# Antibody variants against an ESAT-6-like protein from Bacilli

Target sequence: MSGQIRMSPAELRDRSKTYGRKGQDIEQILRELEQLQEQLRGEWEGEAFRKFDDQFQQLKPKVTDFSNLMHQIEQQLSKTATAVEENDAALSRNFGLN

Starting Fv, with heavy (HC) and light (LC) chains each numbered sequentially: VH: EVQLVESGGGLVQPGGSLRLSCAASGFRFEYYEMNWVRQAPGKGLEWVSYINSMGDIIYYADSVKGRFTISRDNAKNSLYLQMNSLRAEDTAVYYCARDDIYEDETVVTNYFDYWGQGTLVTVSS VL: DIVMTQSPLSLPVTPGEPASISCRSSQSVLQFTGNSLLDWYLQKPGQSPQLLIYLVSNRFSGVPDRFSGSGSGTDFTLKISRVEAEDVGVYYCMQNYYLYTFGQGTRLEIK

All structures and binding effects described here are computed predictions, not experimental measurements.

## 1. HC N52T

The first candidate makes the change HC N52T in CDR-H2, where the asparagine hydrogen bonds to and packs against target Asp14. The swap is predicted to be tolerated, with no clear gain, so the parent stays. Threonine gives up the packing but keeps the hydrogen bond, which may be what matters here.

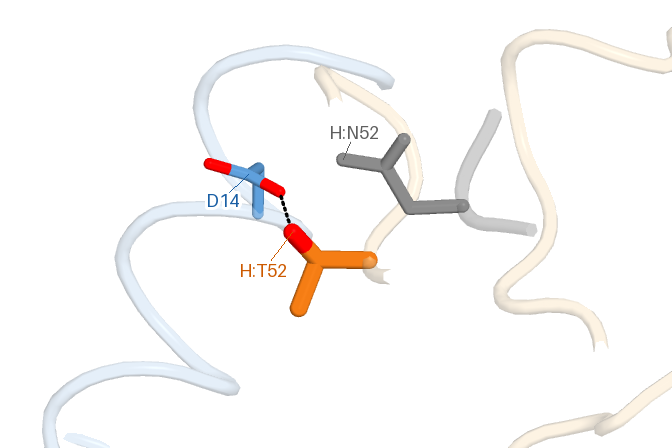
HC N52T beside target Asp14, with the old side chain gray, the new one orange and target residues blue. These views use one predicted model apiece and draw its polar contacts as dashes; the text counts only contacts that most of the models share.

## 2. HC E33I, LC L30Y and Y97I

HC Glu33 forms a salt bridge with target Lys17, and the LC Leu30 backbone bonds to target Arg31. LC Tyr97 hydrogen bonds to target Gln24, Glu27 and Arg31. Changing all three is predicted to be severely damaging, and the parent is kept. No reliable binding geometry emerges, though neither isoleucine could reproduce the polar side-chain contacts it replaces.

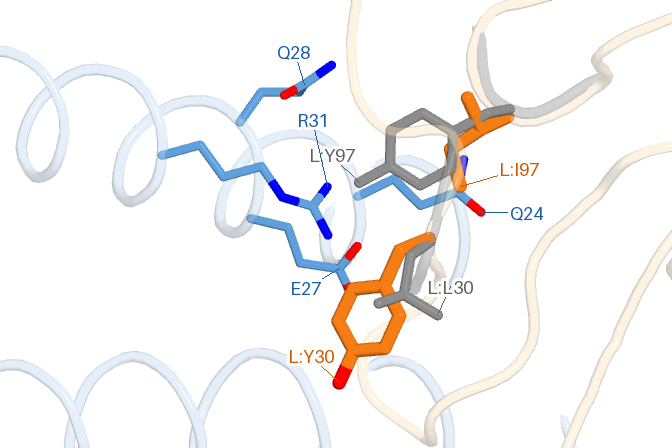
LC Y97I and L30Y, superimposed on the parent's pose, with target Gln24, Glu27, Gln28 and Arg31.

## 3. HC R28K and E33Q, LC L37Q

HC Arg28 and LC Leu37 only graze the target, while HC Glu33 pairs with target Lys17 but sits near the like-charged Asp14. The modelled interaction gets weaker, so these changes are dropped. HC Gln33 removes both the repulsion and the salt bridge, possibly a poor trade, and CDR-L1 loses hydrogen bonds to target Gln24 and Arg31.

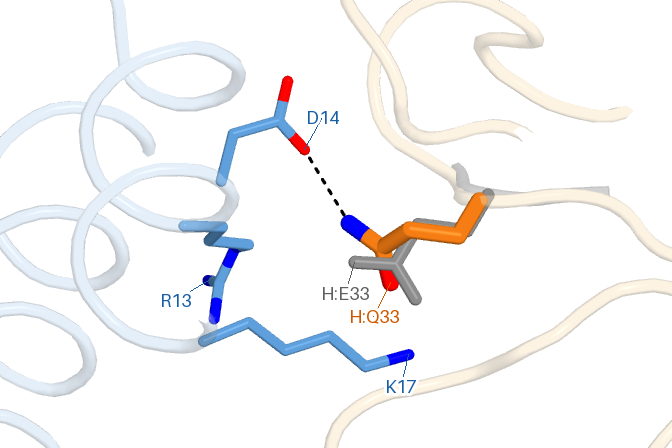
HC E33Q with target Arg13, Asp14 and Lys17.

## 4. LC Y98K

LC Tyr98, in CDR-L3, has no persistent contact with the target. Lysine here is predicted to be advantageous, and this candidate becomes the parent. The new side chain only brushes target Gln28, but HC Glu105 gains a salt bridge to target Lys79 and LC Phe32 packs against target Arg31. The benefit may be indirect; the lysine's own contact hardly explains it.

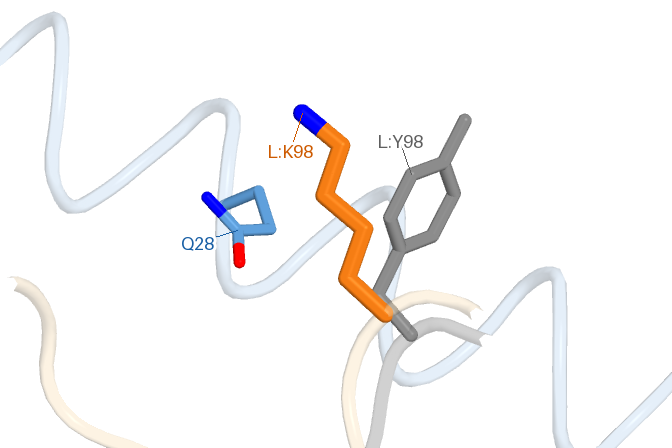
LC Y98K near target Gln28.

## 5. HC I57F and T106G, LC L37S and Y97F

HC Ile57, HC Thr106 and LC Leu37 make marginal contacts, whereas LC Tyr97 is hydrogen bonded into the target's Gln24–Arg31 stretch. The modelled interaction gets much weaker, and the parent stands. The complex cannot be placed with confidence. Loss of the tyrosine hydroxyl is a plausible cause, but the other changes could contribute.

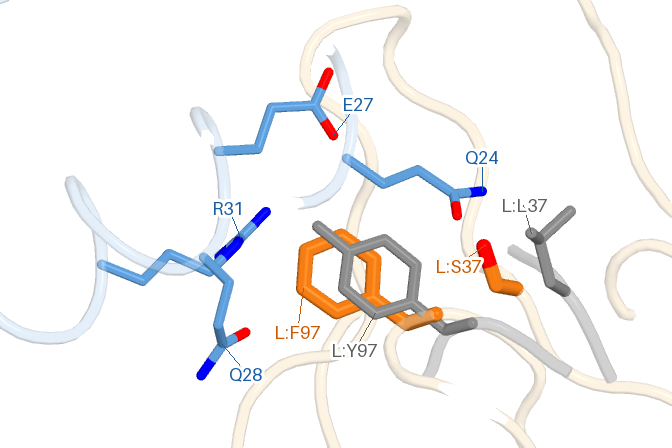
LC Y97F and L37S with target Gln24, Glu27, Gln28 and Arg31.

## 6. HC M54Q and D99E, LC L30Q and Q31R

HC Met54 packs on target Glu11 and Asp14, and HC Asp99 has no stable partner. LC Leu30 binds target Arg31 through its backbone, while LC Gln31 bonds to target Gln24 and rests on His71. With these four changes the modelled interaction gets stronger, and all are carried forward.

HC Glu99, one methylene longer, now forms a salt bridge with target Lys17, which also gains a hydrogen bond from LC Tyr100. LC Arg31 hydrogen bonds to target Gln24 and His71 and pairs with Glu74. HC Gln54 still packs on target Glu11, and LC Gln30 keeps the backbone bond. The new charge pairs are the likeliest explanation, though neither is tested alone here.

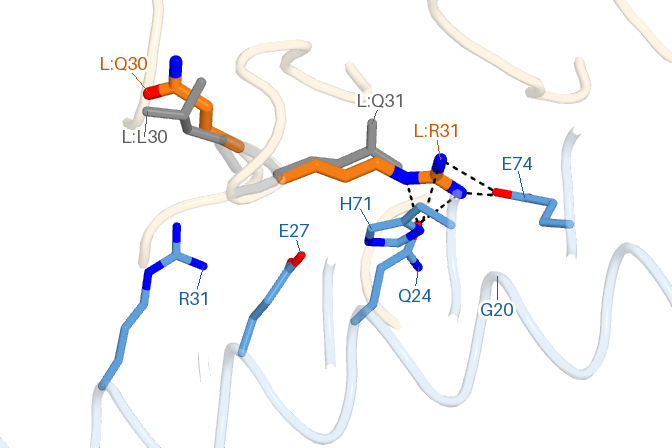
LC Q31R and L30Q with target Gln24, Glu27, Arg31, His71 and Glu74.

## 7. LC Y97N

LC Tyr97 packs on target Gln24 and hydrogen bonds to it, Glu27 and Arg31. Asparagine is predicted to be highly damaging and is not adopted. No dependable pose results. Since this is the only change, polarity alone seems insufficient: the site probably needs tyrosine's reach and ring.

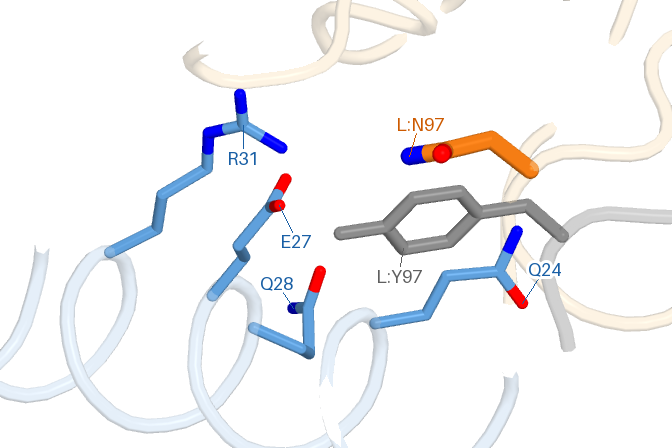
LC Y97N with target Gln24, Glu27, Gln28 and Arg31.

## 8. LC R31W

LC Arg31 links target Gln24, His71 and Glu74. With tryptophan in its place, the modelled interaction gets far weaker, so arginine stays. The binding geometry becomes uncertain. A rigid, neutral indole cannot form the salt bridge and may fit poorly where a flexible chain lay.

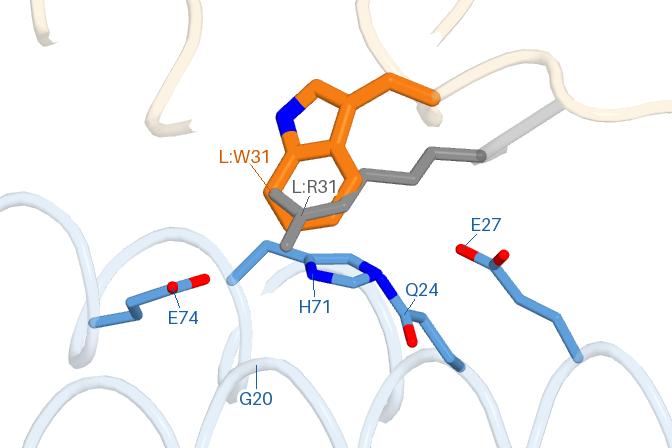
LC R31W with target Gln24, His71 and Glu74.

## 9. HC N52I, Y59W and V107S, LC L37N

HC Asn52 bonds to target Asp14 and HC Tyr59 packs on target Arg21; HC Val107 and LC Leu37 are peripheral. The combination is predicted to be damaging and is set aside. LC Asn37 gains a hydrogen bond to target Gln24, but HC Trp59 scarcely meets target Arg21, and HC Ile52 packs on Asp14 without bonding. Given the tolerated threonine, that missing bond may be part of the cost.

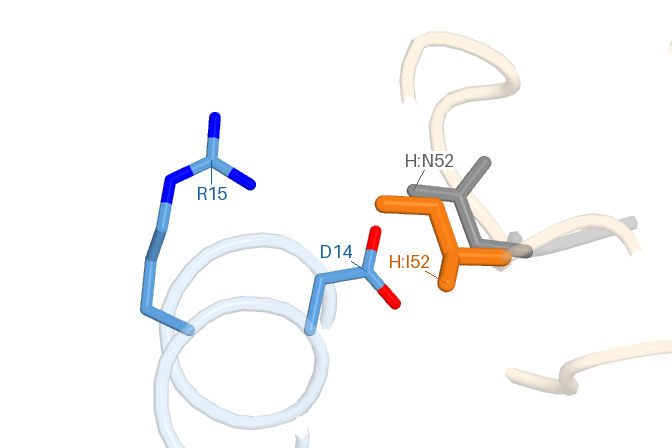
HC N52I with target Asp14 and Arg15.

## 10. HC Y50Q and V108N, LC Y97H

HC Tyr50 packs on target Arg21, HC Val108 lies against target Glu74, Gln75 and Ser78, and LC Tyr97 reaches target Gln24, Glu27 and Arg31. The modelled interaction gets weaker, leaving the parent in place. Both HC changes trade packing for a hydrogen bond. LC His97 still bonds to target Gln24 and Glu27 and adds Gln28, but misses Arg31, suggesting that a shorter polar ring is only a partial substitute.

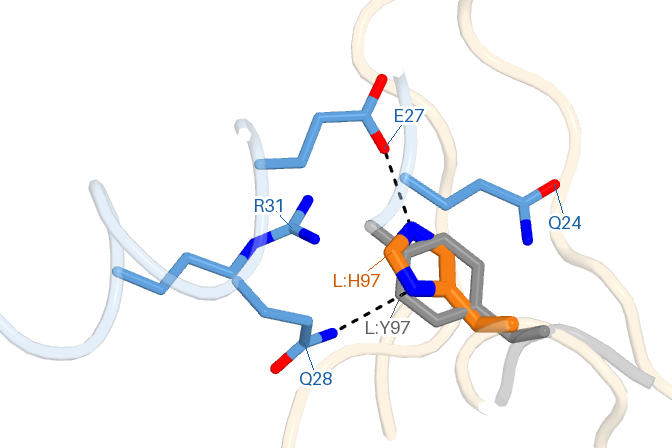
LC Y97H with target Gln24, Glu27, Gln28 and Arg31.

## 11. HC Q54M and N110I, LC R31Q and L37Y

HC Gln54 and Asn110 pack on target Glu11 and Lys17, respectively. LC Arg31 pairs with target Glu74, and LC Leu37 skims target Gln24. Predicted to be strongly damaging, this candidate is discarded. HC Met54 packs more broadly, but HC Ile110 nearly loses target Lys17. LC Gln31 keeps target His71 while giving up Gln24 and Glu74, probably a substantial part of the loss.

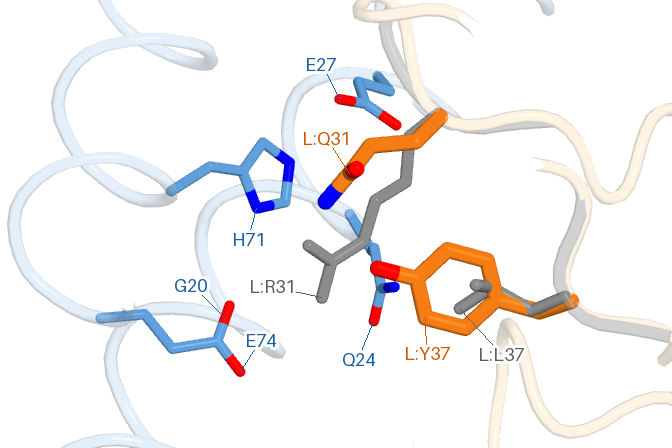
LC R31Q and L37Y with target Gln24, Glu27, His71 and Glu74.

## 12. HC S53G, LC Q30E and R31F

HC Ser53 bonds to target Asp14, the LC Gln30 backbone bonds to target Arg31, and LC Arg31 bridges to target Glu74. Here the modelled interaction gets much weaker, and the parent remains. There is no trustworthy pose to inspect, but phenylalanine may share tryptophan's problem at LC 31, and glycine removes a hydroxyl partner for target Asp14.

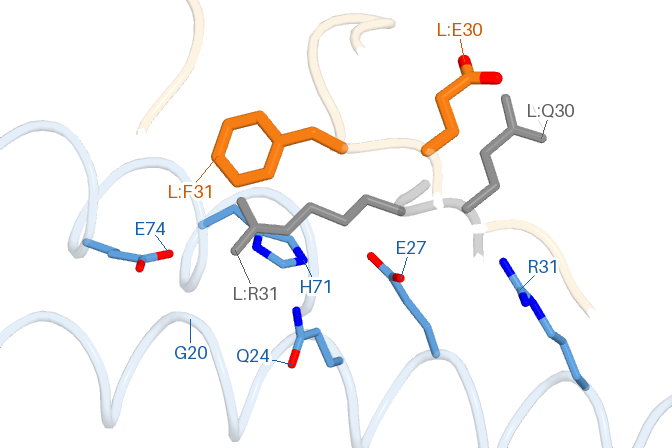
LC R31F and Q30E with target Gln24, Arg31, His71 and Glu74.

## 13. HC Y31F and E103Q, LC R31K and Y100H

HC Tyr31 grazes target Ala10 and Glu85, and HC Glu103 bonds to target Ser78 and Thr82. LC Arg31 engages target Gln24, His71 and Glu74, while LC Tyr100 bonds to target Lys17 and Arg21. These changes are predicted to be damaging and are not retained. HC Gln103 loses target Thr82, and LC His100 makes no lasting contact. LC Lys31 still packs but forms neither hydrogen bonds nor the salt bridge, hinting that the guanidinium group matters beyond its charge.

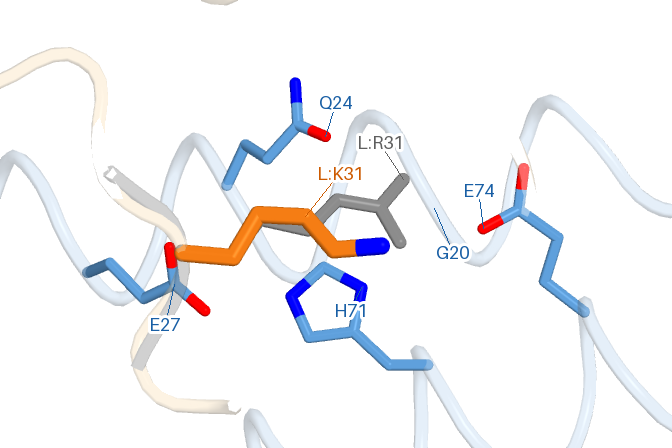
LC R31K with target Gln24, His71 and Glu74.

## 14. HC V107S, LC R31S and K98Y

HC Val107 brushes target Gln75, LC Arg31 pairs with target Glu74, and LC Lys98 now packs on target Gln28. The modelled interaction gets considerably weaker, so the parent is unchanged. LC Ser31 bonds to target Glu27 and His71 but loses Gln24 and Glu74. Restoring LC Tyr98 also undoes an earlier gain, so both LC changes probably contribute.

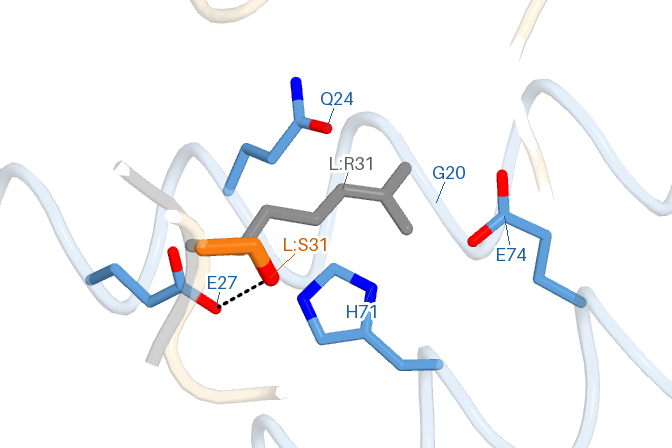
LC R31S with target Gln24, Glu27, His71 and Glu74.

## 15. HC S53T

HC Ser53 hydrogen bonds to target Asp14. Threonine is predicted to be essentially neutral, and serine is kept. The bond survives, and added packing on target Ala10 and Asp14 brings no evident benefit. Either small hydroxyl side chain seems adequate.

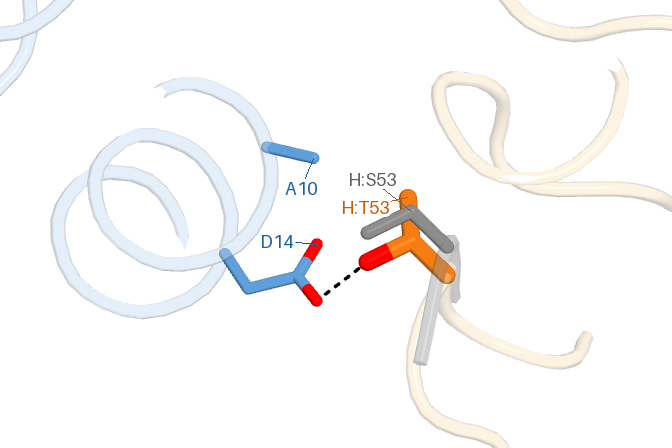
HC S53T with target Ala10 and Asp14.

## 16. HC Y31W, LC F32M, Y97N and Y100D

HC Tyr31 is marginal, but LC Phe32 packs among target Glu27, Leu30, Arg31 and Thr64. LC Tyr97 bonds around target Glu27, and LC Tyr100 to target Lys17 and Arg21. The set is predicted to be severely damaging and is rejected. No convincing pose emerges. LC Y97N did this alone, so we learn little about the other changes.

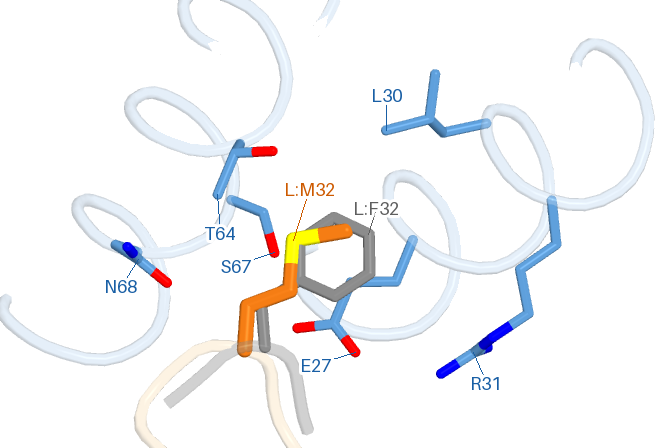
LC F32M with target Glu27, Leu30, Arg31 and Thr64.

## 17. HC Y59D, D104S and N110S

HC Tyr59 packs on target Arg21, the HC Asp104 backbone bonds to target Gln75, and HC Asn110 rests against target Lys17. The modelled interaction gets stronger, making this the new parent. HC Asp59 forms a salt bridge with target Arg21, HC Ser110 hydrogen bonds to target Lys17, and HC Ser104 preserves the backbone bond. Better polar pairing with these basic residues is a likely reason, although the contributions cannot be separated.

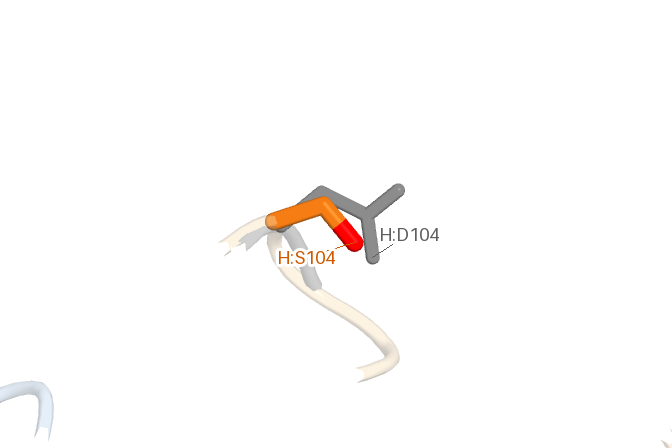
Close-up of HC D104S, with no target residue near enough to be drawn.

## 18. HC Y31F and V108I, LC R31E

HC Tyr31 packs on target Ala10, HC Val108 on target Glu74, Gln75 and Ser78, and LC Arg31 pairs with target Glu74. The modelled interaction gets far weaker, and the parent is retained. The pose is unreliable, but the HC changes are conservative, so suspicion falls on the charge reversal at LC 31, which could repel target Glu74.

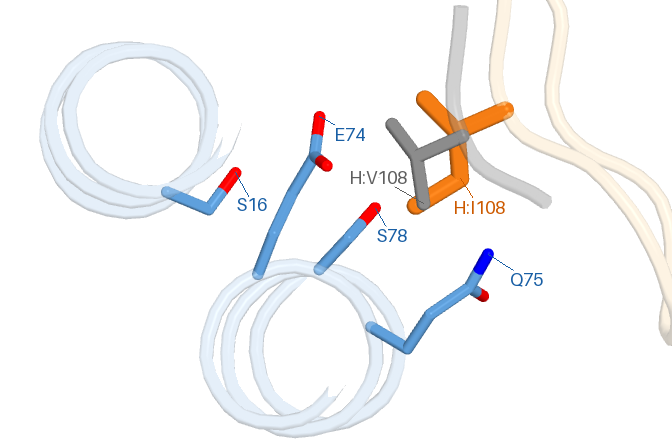
HC V108I with target Glu74, Gln75 and Ser78.

## What the predictions favor

Candidate 17 is the best overall, with a confidently modelled interface and a far stronger predicted interaction than the start. It carries HC M54Q, Y59D, D99E, D104S and N110S, plus LC L30Q, Q31R and Y98K.

Final sequence: VH: EVQLVESGGGLVQPGGSLRLSCAASGFRFEYYEMNWVRQAPGKGLEWVSYINSQGDIIDYADSVKGRFTISRDNAKNSLYLQMNSLRAEDTAVYYCAREDIYESETVVTSYFDYWGQGTLVTVSS VL: DIVMTQSPLSLPVTPGEPASISCRSSQSVQRFTGNSLLDWYLQKPGQSPQLLIYLVSNRFSGVPDRFSGSGSGTDFTLKISRVEAEDVGVYYCMQNYKLYTFGQGTRLEIK

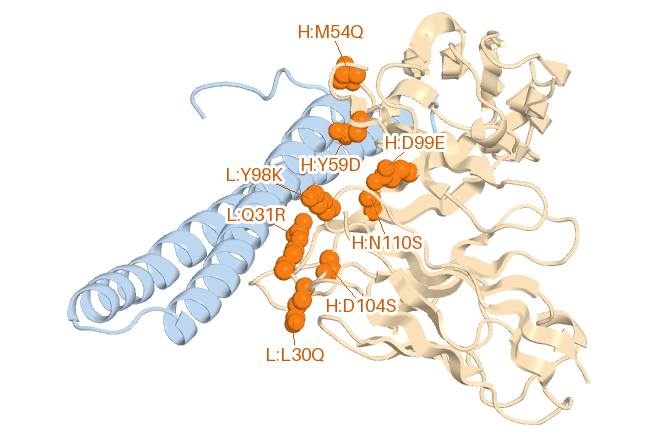
The final complex, target pale blue and binder pale orange, with side chains that differ from the start as orange spheres.

On this helical surface, the predictions favor well-placed polar side chains. The clearest preferences are LC Arg31, spanning target Gln24, His71 and Glu74, and LC Tyr97, linking target Gln24, Glu27 and Arg31. Every candidate replacing either fares worse, though only LC R31W and Y97N isolate the effect. Lysine is preferred to tyrosine at LC 98.

In the best model, acids at HC 33 and 99 meet target Lys17, supported by hydroxyls at HC 110 and LC 100. Acids at HC 59 and 105 meet target Arg21 and Lys79, and HC Glu103 bonds to target Ser78 and Thr82. Target Asp14 suits small hydrogen-bond donors at HC 52 and 53, while LC Phe32 and HC Val108 supply nonpolar packing. Most of these preferences rest on contacts or grouped changes and are less certain.

The predictions argue against aromatic, short or acidic residues at LC 31, against shortening LC Tyr97 or removing its hydroxyl, and against giving up the salt bridges to target Lys17.